Biochemist: A phenylalanine on a helix marks this site on the target, a putative pterin-4-alpha-carbinolamine dehydratase.

The target sequence is: MTERLSDTARKTVLGPLLDNGWELLGDRDAMRKTFKFKDFTEAFGWMTRAAMFAEKWDHHPEWSNTYNTVVVTLTTHDVDGLSALDAKLARKMDGL

The starting minibinder is: GDDDKKLKEIILKFSEKGIEFTLIFKSGRKMKKKLKPSKKEKKKMTDAFSDKKDPSKARKILRDIKSKRLEDNKDLSIRTELPSGKIFNFKN

Structural biologist: None of these binders has been made or assayed, so structures and binding effects alike are predictions. Each mutant is compared with the parent, the best design so far. Mutations are always in the binder, and the residues they touch are the target's.

Biochemist: Loop residue Lys5 rests on target Lys56, while Ile19 and Phe25 in strand 2 meet Phe40 and Glu55. What does Lys5Ile/Ile19Val/Phe25Pro do?

Structural biologist: It is predicted to impair binding severely, and no reliable pose emerges. Proline lacks the backbone NH that strands use for pairing, so it may disrupt the sheet, though the mutations aren't separated.

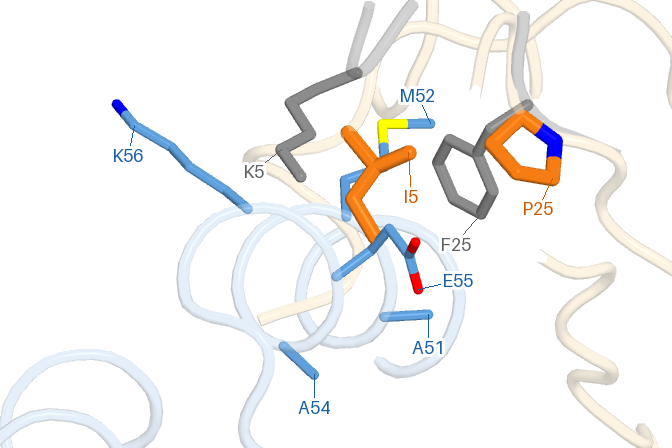
Lys5Ile and Phe25Pro are laid onto the parent's pose near target Glu55 and Lys56, with old side chains gray, new ones orange and target residues blue. The close-ups each come from a single predicted structure, whose polar contacts are dashed; a bond that most other predictions lack is treated as absent in the text.

Biochemist: And Phe21Ile/Ile65Ala/Lys66Met? Phe21 in strand 2 touches target Phe44. In helix 2, Ile65 covers Phe44, Gly45 and Thr48, and Lys66 grazes Arg49.

Structural biologist: Predicted binding is greatly impaired, with the binder's placement uncertain. Alanine may be too small to fill isoleucine's place against the target helix.

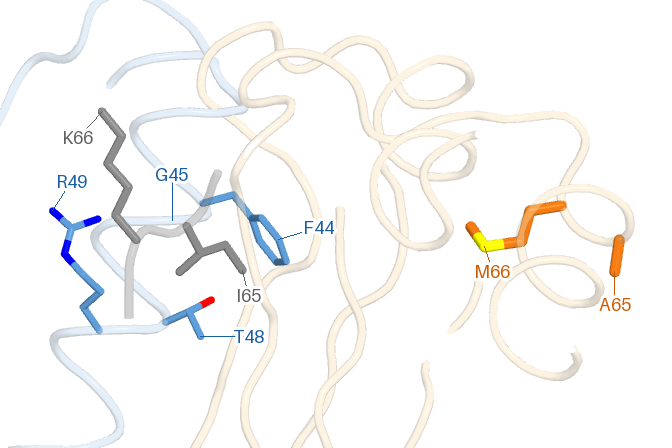
Ile65Ala and Lys66Met are overlaid on the parent's pose beside target Phe44, Thr48 and Arg49.

Biochemist: Lys36 in strand 3 touches target Thr66, and its backbone hydrogen-bonds to Asn65 and Tyr67. What about Lys36Tyr?

Structural biologist: It is predicted to impair binding. There is no dependable pose, and the old contacts, being largely backbone ones, don't explain why.

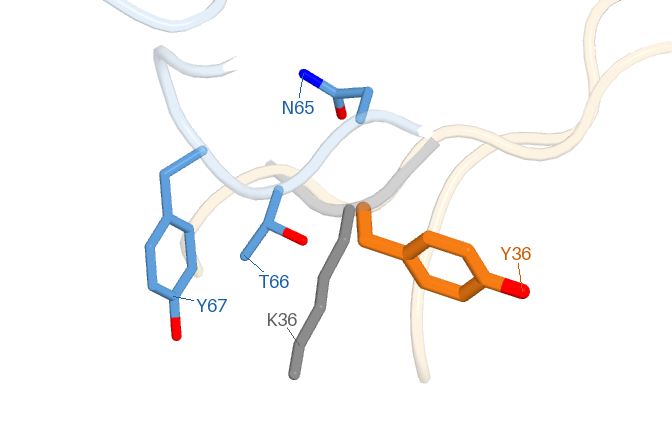
Lys36Tyr appears with target Asn65, Thr66 and Tyr67.

Biochemist: On the same strand, Lys33 lies against target Trp63 and hydrogen-bonds to its backbone. How does Lys33Met fare?

Structural biologist: It is predicted to improve binding greatly and becomes the parent. Met33 gives up the hydrogen bond but keeps Trp63 and adds Met47. A flexible, uncharged chain probably suits this greasy patch, where burying lysine's charge would be costly.

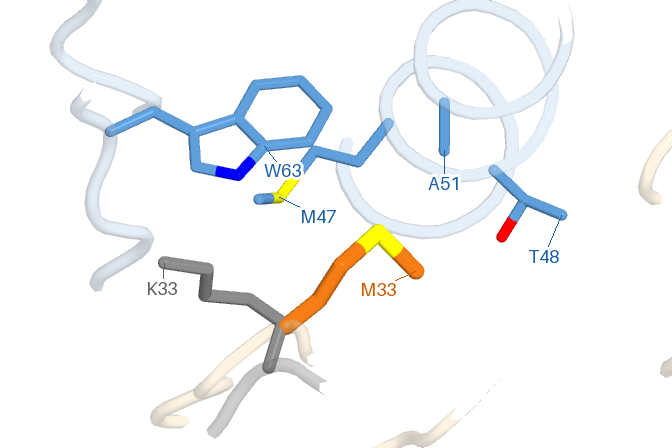
Lys33Met is shown with target Met47 and Trp63.

Biochemist: Take Met33Tyr/Leu35Phe/Lys66Asp. Met33 has those two partners, nearby Leu35 touches target Phe40, Phe44, Met47 and Asn65, and Lys66 skims Arg49.

Structural biologist: This is predicted to impair binding sharply. Tyr33 trades Met47 for Ala51, Phe35 keeps the same partners, and binder Leu70 leaves target Met52. Two rigid rings may fit poorly where aliphatic chains sat.

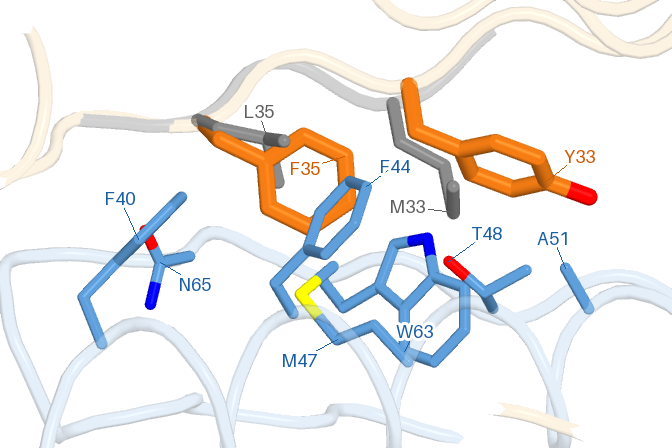
Leu35Phe and Met33Tyr appear among target Phe40, Phe44, Met47 and Trp63.

Biochemist: What of Lys36Leu/Lys66Gln/Arg69Tyr? Lys36 pairs with the target strand, Lys66 hardly reaches Arg49, and Arg69 in helix 2 leans on Met52.

Structural biologist: Modelled binding is badly impaired. Leu36 retains backbone bonds, Gln66 hydrogen-bonds to Thr48, and Tyr69 meets Arg49 and Met52. However, binder Ile65 loses Thr48 and Leu70 loses Met52, so helix 2 may sit less well.

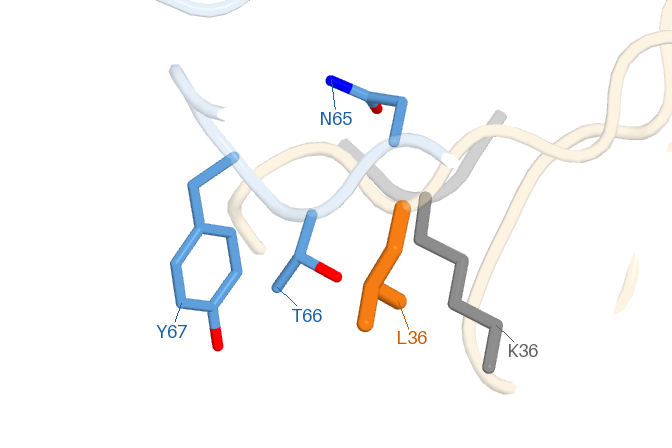
Lys36Leu is drawn beside target Asn65, Thr66 and Tyr67.

Biochemist: Consider Phe21Val/Met31Gln/Met33Gln. Phe21 touches target Phe44 and Thr48. Met31 in strand 3 meets Ala51, Ala54, His60 and Trp63, and Met33 spans Met47 and Trp63.

Structural biologist: The combination is predicted to impair binding. Val21 keeps Phe44 and Gln31 gains hydrogen bonds to Glu55 and the Ala51 backbone, but Gln33 scarcely engages. An amide is probably too polar for that patch.

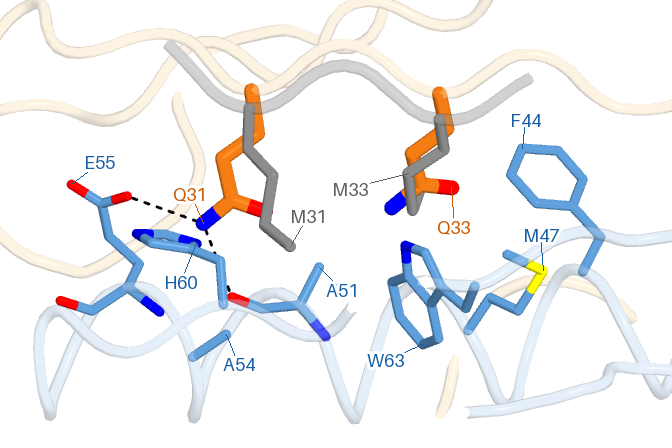
Met31Gln and Met33Gln are shown with target Met47, Ala51, Glu55 and Trp63.

Biochemist: And Lys5Val/Lys66Phe/Arg69Val? In this parent, Lys5 only brushes target Glu55 and Lys56, Lys66 grazes Arg49, and Arg69 rests on Met52.

Structural biologist: Predicted binding improves, and all three are carried forward. Val5 settles against Met52, Glu55 and Lys56, Phe66 against Phe44 and Thr48, and Val69 against Thr48. Binder Asp4 also forms a salt bridge with Lys56. Exchanging loosely engaged charges for nonpolar packing likely helps, though the credit can't be divided.

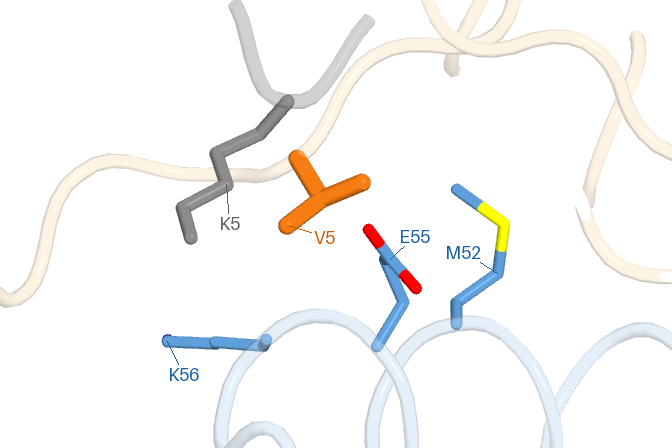
Lys5Val appears with target Met52, Glu55 and Lys56.

Biochemist: What happens with Leu35Ile/Lys36Phe/Ile65Leu? Leu35 sits among target Phe40, Phe44, Met47 and Asn65, Lys36 pairs with the strand, and Ile65 now touches Thr41 and Phe44.

Structural biologist: It is predicted to impair binding. The new residues keep essentially the same partners, although binder Ile19 loses Phe40. Side-chain branching may matter, but the contacts explain little.

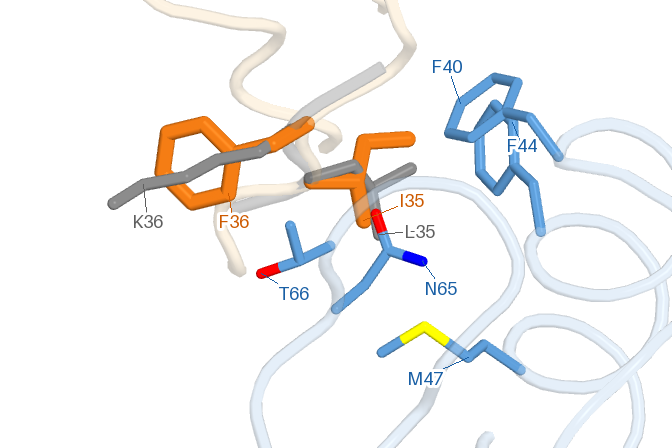
Leu35Ile and Lys36Phe are drawn near target Phe40, Phe44, Met47 and Asn65.

Biochemist: Leu23 in strand 2 lightly touches target Thr48 and Ala51, Glu41 in helix 1 meets Phe40, and Ile65 covers Thr41 and Phe44. How about Leu23Gln/Glu41Leu/Ile65Thr?

Structural biologist: Expected binding is strongly impaired. Gln23 hydrogen-bonds to the Thr48 backbone and the other two keep their partners, but binder Asp4 loses its salt bridge. Polar groups at 23 and 65 may shed water without enough compensation.

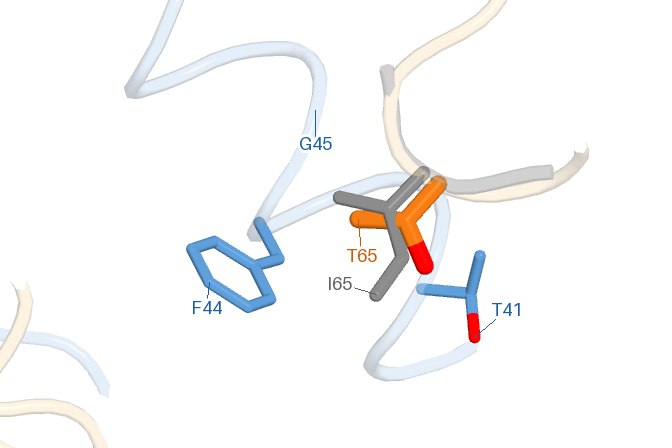
Ile65Thr is shown beside target Thr41, Phe44 and Gly45.

Biochemist: And Asp4Asn/Arg29Glu/Phe66Val? Asp4 bridges to target Lys56, Arg29 in strand 3 to Glu55 and Asp58, and Phe66 lies on Phe44 and Thr48.

Structural biologist: That is predicted to impair binding heavily. Those salt bridges vanish, Glu29 sits near the like-charged Glu55, and Val66 only just reaches Phe44. Repulsion and lost packing could both contribute.

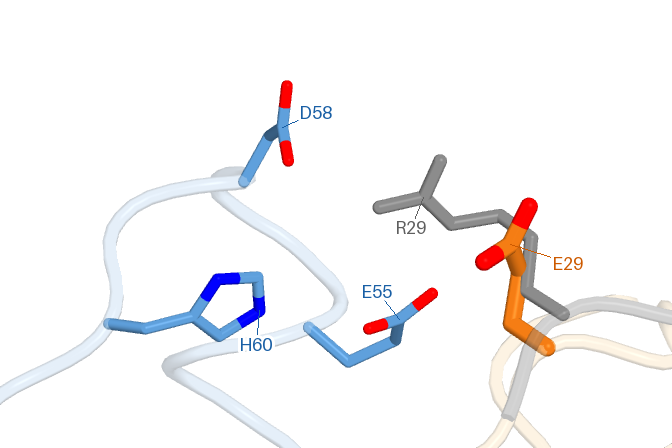
Arg29Glu appears with target Glu55, Asp58 and His60.

Biochemist: Asp4Leu/Ile19Leu/Phe21Tyr changes that same aspartate, plus the strand 2 residues on target Phe40 and Phe44. What follows?

Structural biologist: Predicted binding is about the same, so the parent stays. Leu4 has no lasting contact, Leu19 adds Phe44, and Tyr21 adds a hydrogen bond to Thr48. Either the gains offset the lost salt bridge or it matters little.

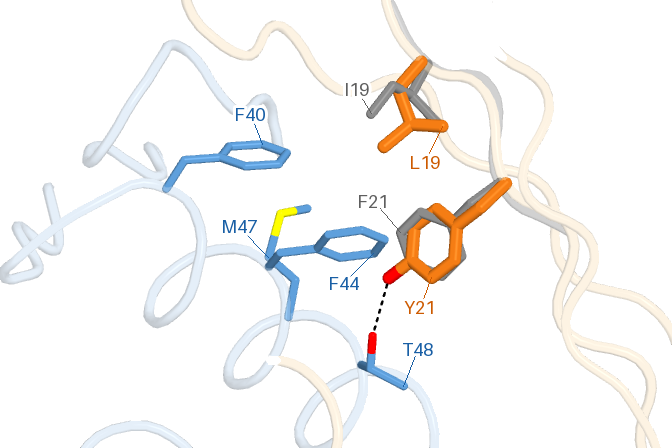
Phe21Tyr and Ile19Leu are drawn with target Phe40, Phe44 and Thr48.

Biochemist: What about Asp2Asn/Val5Leu/Phe21Ala? Loop residue Asp2 grazes target Lys56, Val5 touches Met52, Glu55 and Lys56, and Phe21 meets Phe44.

Structural biologist: It is predicted to improve binding and becomes the parent. Asn2 makes no stable contact, Leu5 keeps only Lys56, and Ala21 still touches Phe44. Binder Met33 moves from Trp63 onto Phe44, Met47 and Thr48. Removing the ring may give it room, though no mutant isolates that.

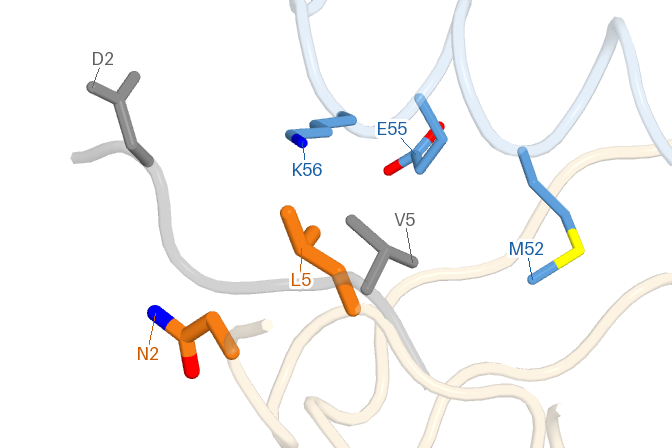
Val5Leu and Asp2Asn are shown with target Met52, Glu55 and Lys56.

Biochemist: Ile65 still rests on target Thr41 and Phe44. What does Ile65Gln do alone?

Structural biologist: It impairs predicted binding. Gln65 touches the same pair, which suggests that isoleucine's shape and nonpolar surface count for more than simply reaching them.

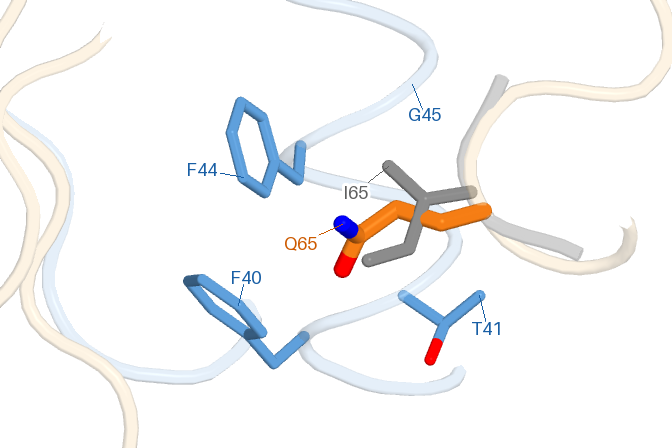
Ile65Gln appears near target Thr41 and Phe44.

Biochemist: And Leu5Thr/Met31Ile/Lys36His? Leu5 meets target Lys56, Met31 touches Ala51 and His60, and Lys36 runs along Asn65 to Tyr67.

Structural biologist: Modelled binding hardly changes, and the parent is retained. Thr5 keeps Lys56, Ile31 adds Glu55, and His36 preserves the backbone bonds while adding one to the Asn65 backbone. Each seems an adequate stand-in.

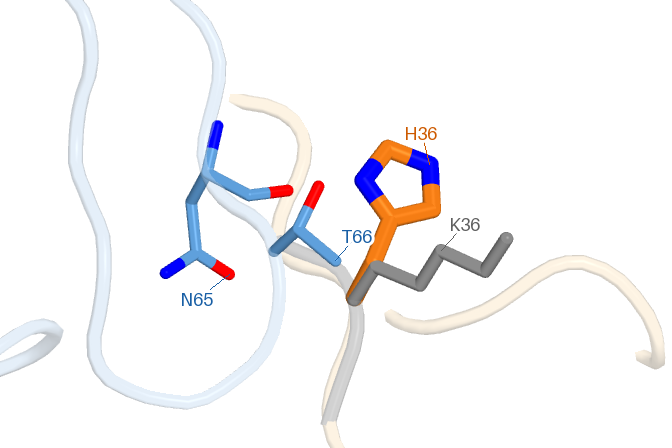
Lys36His is drawn beside target Asn65 and Thr66.

Biochemist: Leu7Asp/Phe25Tyr/Val69Tyr alters loop, strand and helix residues that all touch target Met52. Phe25 also meets Glu55, and Val69 meets Thr48. What is the result?

Structural biologist: It is predicted to impair binding. Asp7 disengages, Tyr25 keeps only Glu55, and Tyr69 holds Met52 but swaps Thr48 for Arg49. Thinning the nonpolar cover around Met52 is a plausible cause.

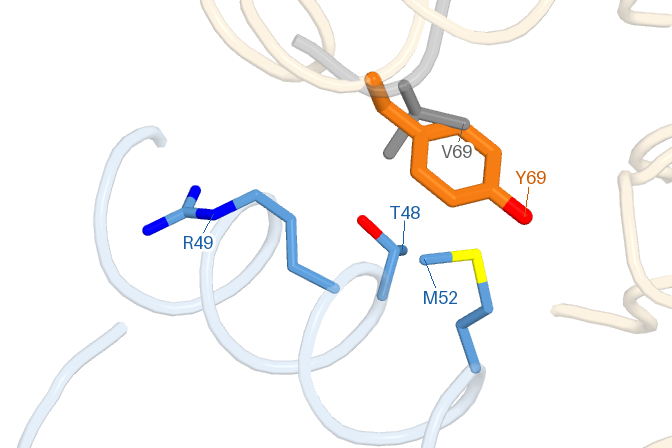
Val69Tyr is shown with target Thr48, Arg49 and Met52.

Biochemist: How about Asp3Glu/Lys34Ile/Lys42His? Loop residue Asp3 and Lys42 in helix 1 lack persistent contacts, while Lys34 in strand 3 skims target Met47 and Asn65.

Structural biologist: Binding is predicted to stay much the same, and none is kept. The replacements are just as peripheral, which probably explains it.

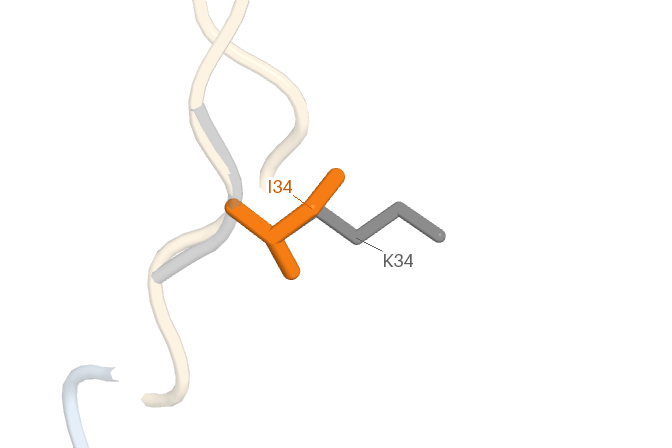
Lys34Ile is shown with no target residue close enough to draw.

Biochemist: And Asp3Arg/Glu16Pro/Arg29Lys? The first two sit in loops without stable contacts, whereas Arg29 bridges to target Glu55 and Asp58.

Structural biologist: Predicted binding is essentially unchanged, so the parent stands. Arg3 and Pro16 stay disengaged, and Lys29 touches Glu55 without either salt bridge. Those bridges appear dispensable, at least while the charge stays positive.

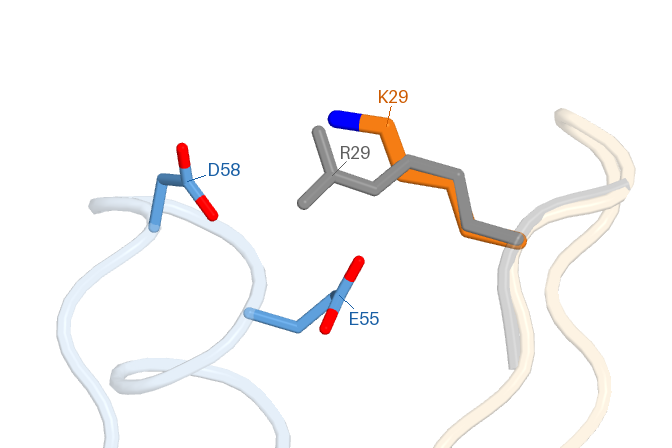
Arg29Lys appears with target Glu55 and Asp58.

Biochemist: Which design ranks best overall?

Structural biologist: The one carrying Asp2Asn/Lys5Leu/Phe21Ala/Lys33Met/Lys66Phe/Arg69Val. It is predicted to bind far better than the start, with a confidently modelled interface.

Its sequence is: GNDDLKLKEIILKFSEKGIEATLIFKSGRKMKMKLKPSKKEKKKMTDAFSDKKDPSKARKILRDIFSKVLEDNKDLSIRTELPSGKIFNFKN

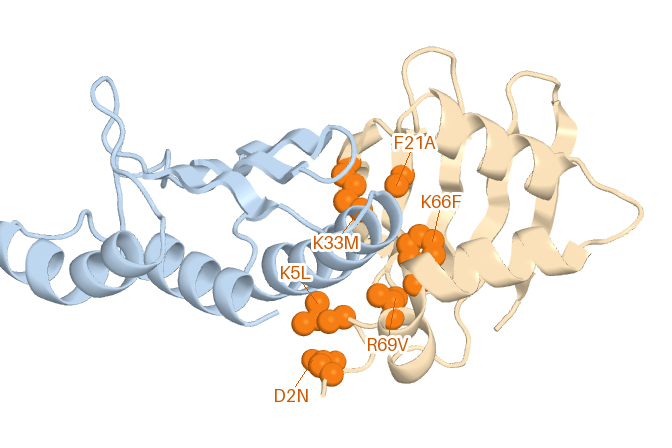
The whole final complex shows the target pale blue, the binder pale orange and side chains that differ from the start as orange spheres.

Biochemist: So what does this target want from a binder?

Structural biologist: The predictions favor well-fitted nonpolar cover over target Phe40, Phe44, Met47 and Thr48. Single mutations support binder Met33 and Ile65, while Leu35, Phe66, Val69 and a small residue at 21 draw their support from combinations. They also favor binder Leu7 and Phe25 around target Met52, a positive residue at 29 near target Glu55 and Asp58, and backbone pairing with the target strand at 36, where lysine or histidine serves.

They argue against glutamine at 65 and tyrosine at 36. With less certainty, since these changes come in groups, they also disfavor proline at 25, an acid at 7 or 29, glutamine at 33, and aromatic rings at 33 and 35. Extra hydrogen bonds seem a poor exchange for nonpolar fit at the center of this site.